# Mutating a nanobody against a bacterial nucleotidyl transferase domain protein

Our target is a bacterial polymerase nucleotidyl transferase domain-containing protein: MRRSKLQESILSMVEMKRIEALGRQIADRFRPERIILFGSYANGQPTEDSDVDLLVILPFEGYPFRVASAILSATNPDFAVDVLARTPEQIEQRLALGNDFIQEILEQGKVLHEATNAGMGK

Our starting binder is a nanobody, numbered sequentially along its chain: QVQLQESGGGLVQAGGSLRLSCAASGSLSRFPSMGWYRQAPGKEREQVAGILGDVPLNYADSVKGRFTISRDNDTVYLQMNSLKPEDTAVYYCAAYGPSRRRPGTSEVYWGQGTQVTVSS

The two are predicted to dock like this:
Amino acid sequence: MRRSKLQESILSMVEMKRIEALGRQIADRFRPERIILFGSYANGQPTEDSDVDLLVILPFEGYPFRVASAILSATNPDFAVDVLARTPEQIEQRLALGNDFIQEILEQGKVLHEATNAGMGK
Amino acid sequence: QVQLQESGGGLVQAGGSLRLSCAASGSLSRFPSMGWYRQAPGKEREQVAGILGDVPLNYADSVKGRFTISRDNDTVYLQMNSLKPEDTAVYYCAAYGPSRRRPGTSEVYWGQGTQVTVSS
């Protein structure tokens, strides 16, 4: 049995275990409030060309693309990942402006991580 | 309440070095993001460097190669080498974390500042 053909097919799609492990790595290192998997890996049919899409919600200063780059550089995943970094205020502002994209992520995405002591209120 | 306290400022000759530190107290959680800012007389406050988790970012062009930000939990440091008179400013520590006043939002916390004066 030639394993190389099967390996090439398998290695072009990302297992959920690896996505969840990346989520834990990000959570441990950056202490975000929430990590949400969205896009085809969350609620669609991913293809071999699909990126893993993550929304990472955490407090920060500066440009979100630099924060996303820092997260990817520090975790160095060996599969294609697209990170959207947003502050809680940026999420709130986009929802208030009727941003369908953010609303869909929050409604249809899979929560990989949520901080237990932030915003819990009791 | 979160309180930030800077230390390590002072008077130094051009070409010298200083190490600033800033400790955060009154928080049970680590801050996701911290940083250093500075404000010279008559100028706007500018970011000197930021740090996300333990990853440095956002160095001002004027300090690249001379300043190094680092952190140990909720204590952030700024190593300042090859100091120039134009580095003279009040340096402020900042921390970004969850807001207690508006749950679900974030808030920036500022220190009171420490003076750095570089003589020629």

Every structure and binding outcome here is a computer prediction, not a measurement.

## Trial 1

We begin with p.Val55Arg, p.Tyr96Phe and p.Ser106Thr in the binder, and predicted affinity decreases sharply. In CDR2, Val55 rests on the target's Phe30. In CDR3, Tyr96 and Ser106 hydrogen-bond to the target's Glu61 and Glu89, respectively. The variant has no reliable placement, so we cannot tell which contact matters.

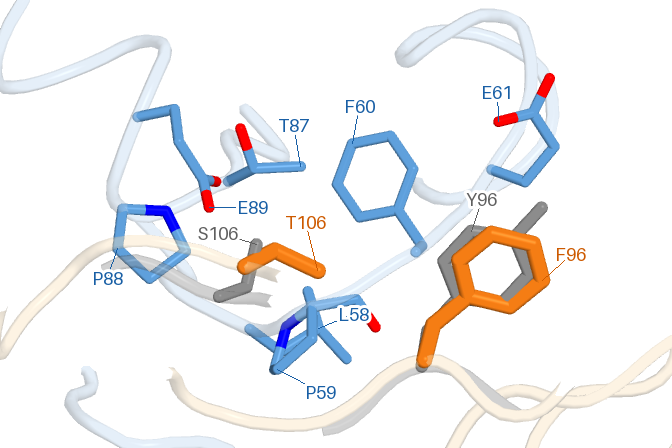
Here p.Ser106Thr and p.Tyr96Phe are overlaid on the earlier pose, with old side chains gray, new ones orange and target residues, including Glu61 and Glu89, blue. In every panel, a dashed line is a polar contact in that particular model; the description keeps to bonds found in a majority of the models.

## Trial 2

With p.Ser33Ile, p.Leu57Val and p.Gly97Lys, the design comes out far behind in the prediction. Ser33, in CDR1, sits against target Phe60, Leu57 meets target Arg66, and Gly97 grazes target Pro59. No clear binding mode emerges; perhaps isoleucine and lysine crowd spots that held small residues.

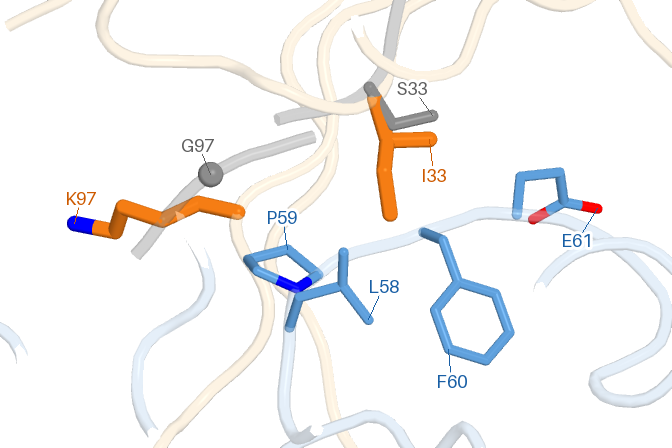
An overlay on the earlier pose shows p.Ser33Ile and p.Gly97Lys near target Pro59 and Phe60.

## Trial 3

Together, p.Ser33Thr, p.Tyr96Leu and p.Thr105Gly are expected to hurt badly. Ser33 and Tyr96 both lean on the target loop from Pro59 to Glu61, while Thr105 only brushes the target. The new pose is too uncertain to show a cause.

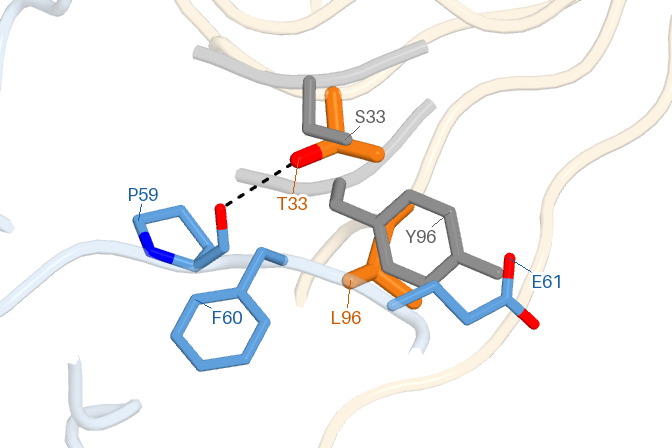
We see p.Tyr96Leu and p.Ser33Thr beside target Pro59, Phe60 and Glu61.

## Trial 4

Next come p.Gly104Glu, p.Thr105Glu and p.Ser106Gly, with a strongly negative predicted effect. This CDR3 stretch faces the target's Pro88, Glu89 and Glu92. The variant finds no settled position, plausibly because it brings acids toward acids and removes the serine hydroxyl that bonds to Glu89.

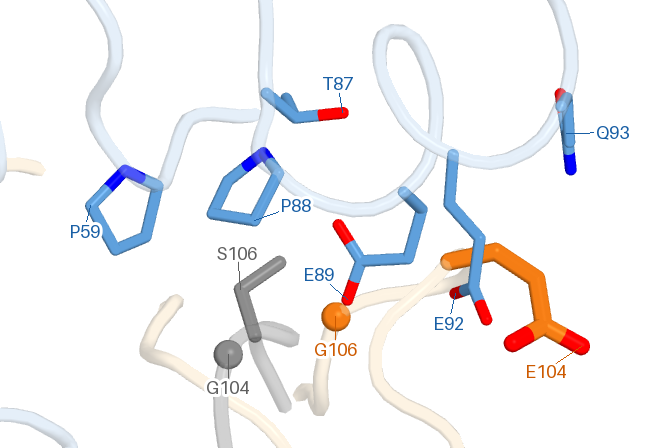
On the earlier pose, p.Ser106Gly and p.Gly104Glu appear near target Pro88, Glu89 and Glu92.

## Trial 5

The combination p.Arg30Ser, p.Pro32Val and p.Ser106Lys is predicted to be highly deleterious. Removing Arg30 should ease repulsion from the target's Arg31, but we also replace Pro32 and Ser106, both nestled against the target's Pro59. Docking becomes uncertain. Lysine may complement the target's Glu89 in charge yet be too long.

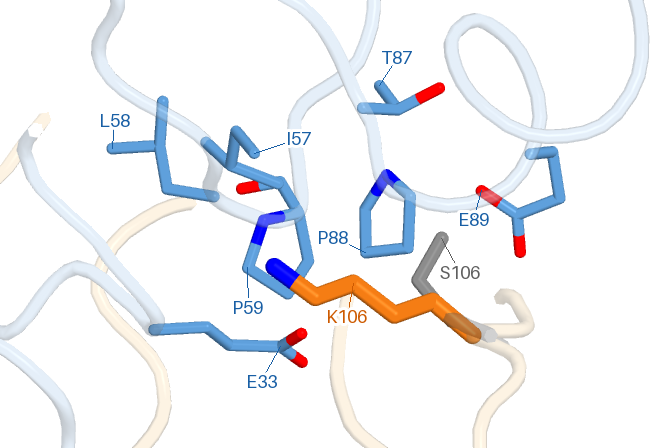
The earlier pose carries p.Ser106Lys among target Pro59, Pro88 and Glu89.

## Trial 6

Predicted affinity decreases steeply with p.Ser29Arg, p.Leu52Pro and p.Ser106Gly. Ser29 hydrogen-bonds to target Asn117, and Leu52 covers the hydrophobic pair of target Phe30 and Val67. Proline could distort CDR2, although Ser106 changes too and no dependable complex forms to separate the effects.

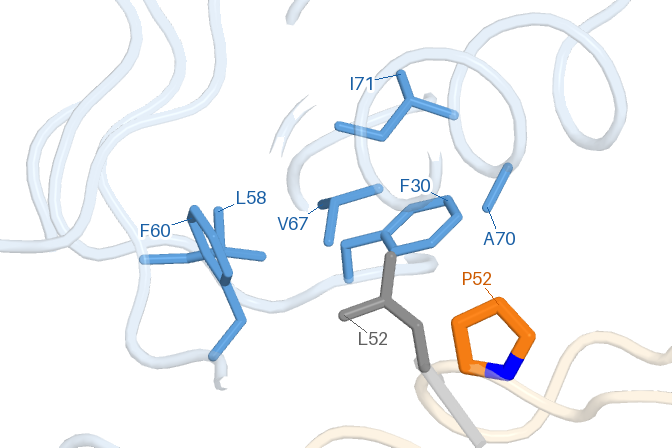
This view shows p.Leu52Pro facing target Phe30 and Val67.

## Trial 7

For p.Tyr96Arg, p.Thr105Glu and p.Ser106Gly, the predicted effect is heavily negative. Arginine replaces the ring lying on target Pro59 and Phe60, while beside target Glu89 we add an acid and remove a hydroxyl. The binder's placement is unresolved, and either site could be responsible.

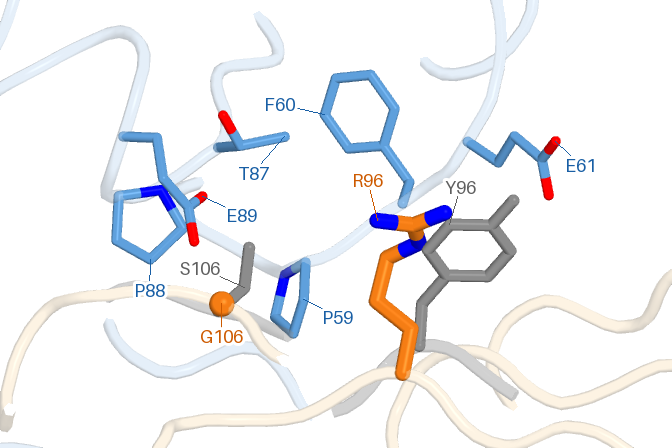
Mutations p.Tyr96Arg and p.Ser106Gly appear with target Phe60, Glu61 and Glu89.

## Trial 8

Now p.Ser29Glu, p.Ser33Gly and p.Gly104Leu come out well behind in the prediction. The serines engage target Asn117 and Phe60, respectively, and Gly104 skims target Pro88. No trustworthy pose results. Removing one glycine and adding another could alter how the loops bend.

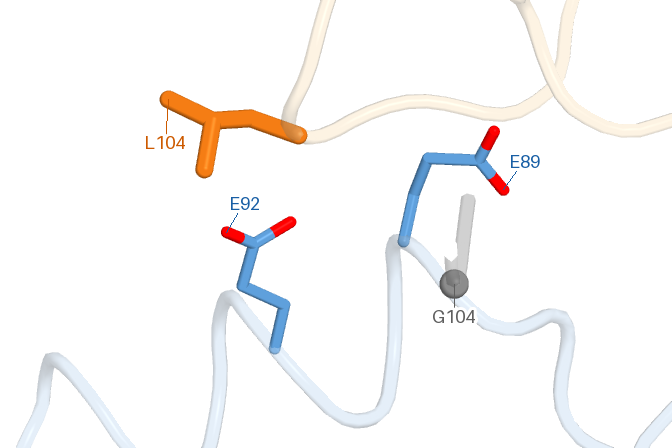
Laid over the earlier pose, p.Gly104Leu is drawn with target Glu89 and Glu92.

## Trial 9

We expect p.Pro32Ile, p.Pro103Ile and p.Ser106Asp to hurt considerably. Pro32 contacts the target's Pro59, and Pro103 just reaches its Gly119. The model cannot place this variant firmly; losing prolines may loosen the loops, and aspartate may repel the target's Glu89.

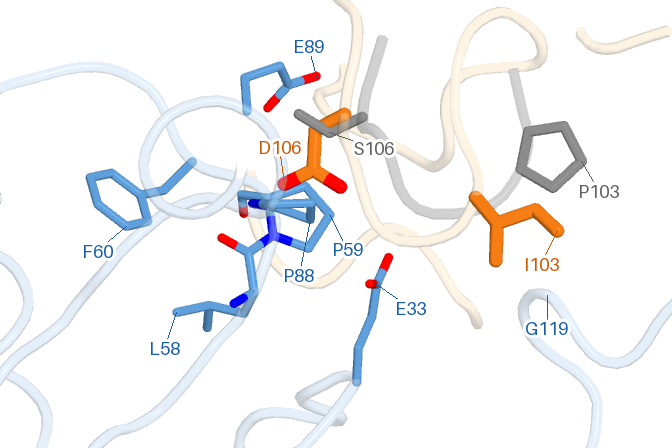
The earlier pose holds p.Ser106Asp and p.Pro103Ile, with target Glu89 and Gly119.

## Trial 10

Introducing p.Asp54Asn, p.Asn58Asp and p.Thr105Gly is predicted to be very deleterious. Asparagine cannot keep Asp54's salt bridge to target Arg29, and Asp58 puts an acid near target Glu61. Thr105 has only glancing contacts. With the new arrangement in doubt, the cause stays open.

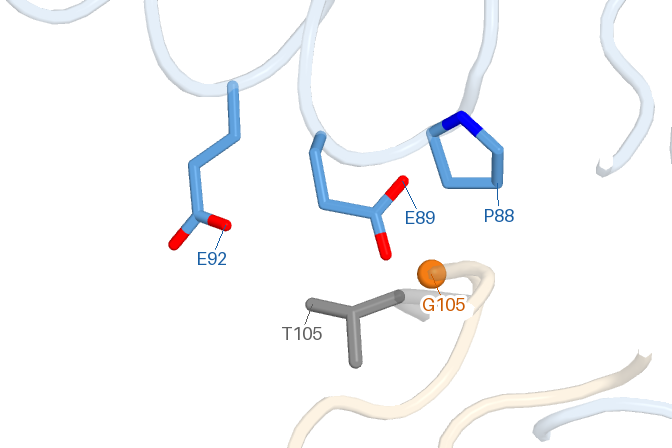
Superimposed on the earlier pose, p.Thr105Gly lies near target Pro88, Glu89 and Glu92.

## Trial 11

Taken together, p.Ser29Val, p.Tyr96Leu and p.Pro103Arg are predicted to be roughly neutral. Val29 gives up the hydrogen bond to target Asn117, and Arg103 finds no lasting partner. Leu96 still lies on target Pro59 and Phe60 but loses Glu61, and binder Ser33 slips off Phe60. Those lost contacts seem dispensable here. The starting design remains the current lead.

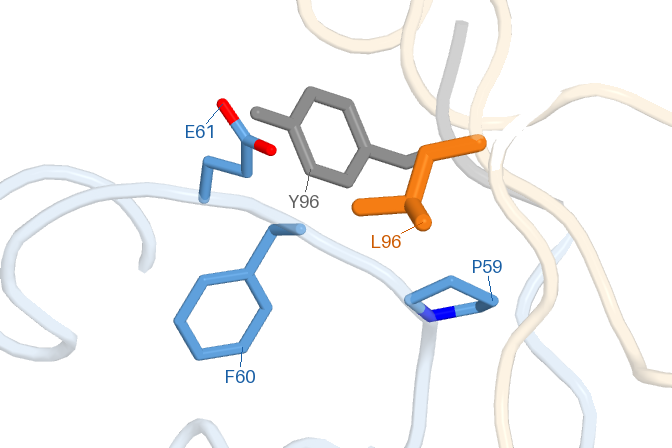
Here p.Tyr96Leu sits by target Pro59, Phe60 and Glu61.

## Trial 12

With p.Val55Thr, p.Leu57Phe and p.Thr105Asn, predicted affinity decreases markedly. Threonine brings a hydroxyl to the greasy contact with target Phe30, phenylalanine adds bulk by target Arg66, and asparagine alters a marginal contact. Any of these might explain the poorly defined complex.

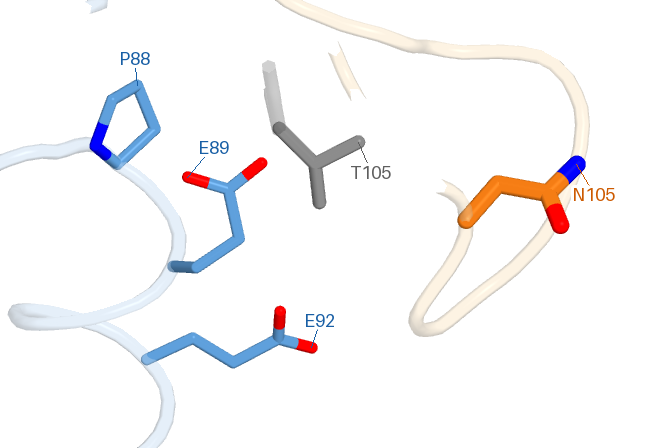
Placed on the earlier pose, p.Thr105Asn neighbors target Pro88, Glu89 and Glu92.

## Trial 13

The set p.Ser33Thr, p.Leu52Ile and p.Tyr96Ser comes out behind in the prediction, and again no firm pose emerges. Branching near the backbone may fit poorly at 33, against target Phe60, or at 52, against target Phe30 and Val67. Ser96 also offers far less nonpolar surface than tyrosine.

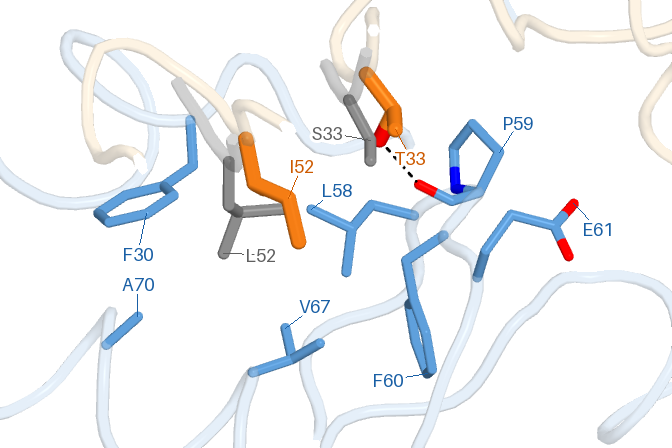
We see p.Leu52Ile and p.Ser33Thr with target Phe30, Phe60 and Val67.

## Trial 14

With p.Tyr96Leu, p.Pro98Leu and p.Gly104Lys, predicted affinity increases. Leu96 contacts target Phe60 and Glu61 without tyrosine's hydrogen bond. Leu98 presses on target Glu33 and Pro59, which proline only grazed. Lys104 approaches target Arg34, a possible repulsion. Elsewhere, binder Val55 gains target Ala70, and binder Asn58 bonds to the backbone of target Glu61.

Fuller packing at 98 is a plausible reason, though nothing isolates it. All three mutations enter the current lead.

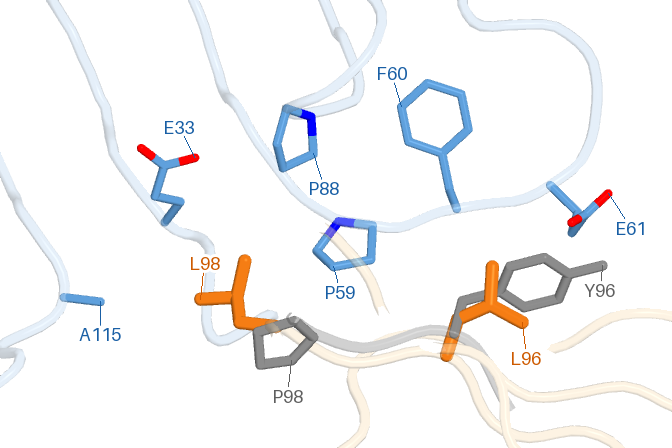
Mutations p.Tyr96Leu and p.Pro98Leu are shown with target Glu33, Pro59, Phe60 and Glu61.

## Trial 15

Adding p.Leu57Ile, p.Asn58Gly and p.Arg101His has a positive predicted effect. Leu57 was only skimming target Arg66 and Val67. Ile57 settles against both, reaches target Phe60 and Gly62, and pairs backbone to backbone with target Tyr63. Gly58 surrenders the bond to target Glu61, while His101 brushes target Met120, where arginine had no stable contact.

The wider interface shifts too. Binder Ser33 now bonds to the backbone of target Pro59, and framework Tyr37 to target Glu61. Binder Pro32 moves from target Pro59 to Arg31, binder Val55 leaves target Phe30, and binder Asp54 loses its salt bridge. Closer CDR2 seating may outweigh these losses, and all three mutations join the current lead.

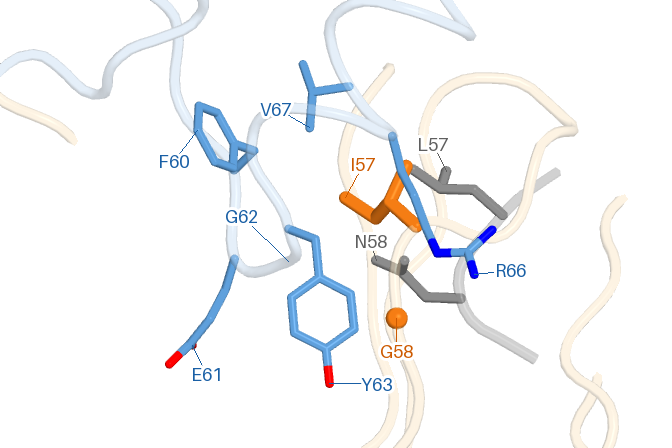
Here p.Leu57Ile and p.Asn58Gly face target Phe60, Gly62, Tyr63, Arg66 and Val67.

## Trial 16

Against this current lead, p.Pro32Leu, p.Leu98Tyr and p.Ser106Thr are expected to hurt severely. Pro32 rests on target Phe30 and Arg31, Leu98 on target Glu33 and Pro59, and Ser106 bonds to target Glu89. Each replacement is larger, so crowding could explain why no convincing complex appears.

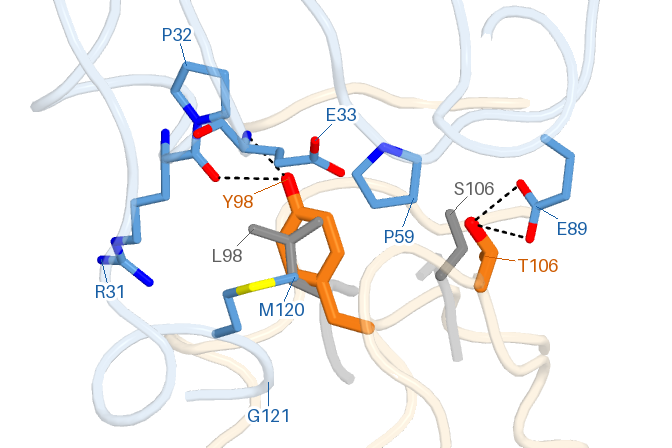
We see p.Leu98Tyr and p.Ser106Thr with target Glu33, Pro59 and Glu89.

## Trial 17

The predicted effect of p.Ser29Tyr, p.His101Ile and p.Pro103Ala is strongly negative. Ser29 and His101 make only faint contacts, while Pro103 now lies against target Met120. Alanine may weaken that packing, but the variant's position is unclear and the old contacts hardly explain so large a drop.

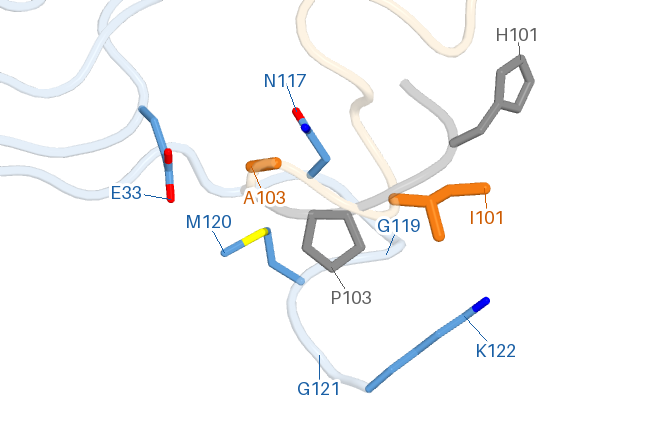
Mutations p.His101Ile and p.Pro103Ala appear near target Gly119 and Met120.

## Trial 18

Combining p.Ser33Gly, p.Tyr59Thr and p.Ser106Arg leaves the design far behind in the prediction. Tyr59 only grazes target Tyr63, but the serines hydrogen-bond to target Pro59 and Glu89, respectively. Losing those small polar side chains may be why no stable placement is found.

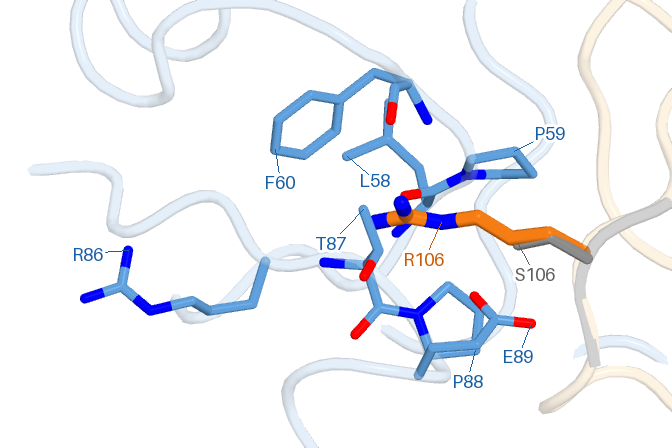
Set onto the earlier pose, p.Ser106Arg is surrounded by target Pro59, Pro88 and Glu89.

## What this target asks of a binder

The best design comes from trial 15, carrying p.Leu57Ile, p.Asn58Gly, p.Tyr96Leu, p.Pro98Leu, p.Arg101His and p.Gly104Lys. It comes out far ahead of the start in the prediction, with moderate confidence in its interface.

Its sequence is: QVQLQESGGGLVQAGGSLRLSCAASGSLSRFPSMGWYRQAPGKEREQVAGILGDVPIGYADSVKGRFTISRDNDTVYLQMNSLKPEDTAVYYCAALGLSRHRPKTSEVYWGQGTQVTVSS

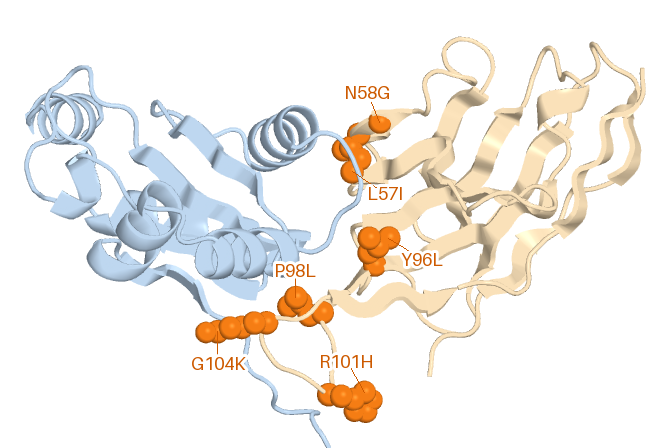
The whole final complex shows the target in pale blue, the binder in pale orange and the mutated side chains as orange spheres.

The predictions favor covering the target's Pro59 to Tyr63 loop and the neighboring Phe30, Val67 and Ala70 with aliphatic side chains: binder Leu52, Val55, Ile57, Leu96 and Leu98. Binder prolines at 32 and 103 supply further packing.

They also favor neutral hydrogen-bond donors: binder Ser33 for the backbone of target Pro59, framework Tyr37 and Gln47 for target Glu61, and binder Ser106 for target Glu89. The starting salt bridge and tyrosine at 96 appear dispensable.

Avoid replacing either of those serines, since every variant that does so is predicted to be deleterious, and be wary of acids near the target's Glu89. Because mutations always arrive in groups, these single-position preferences remain inferences.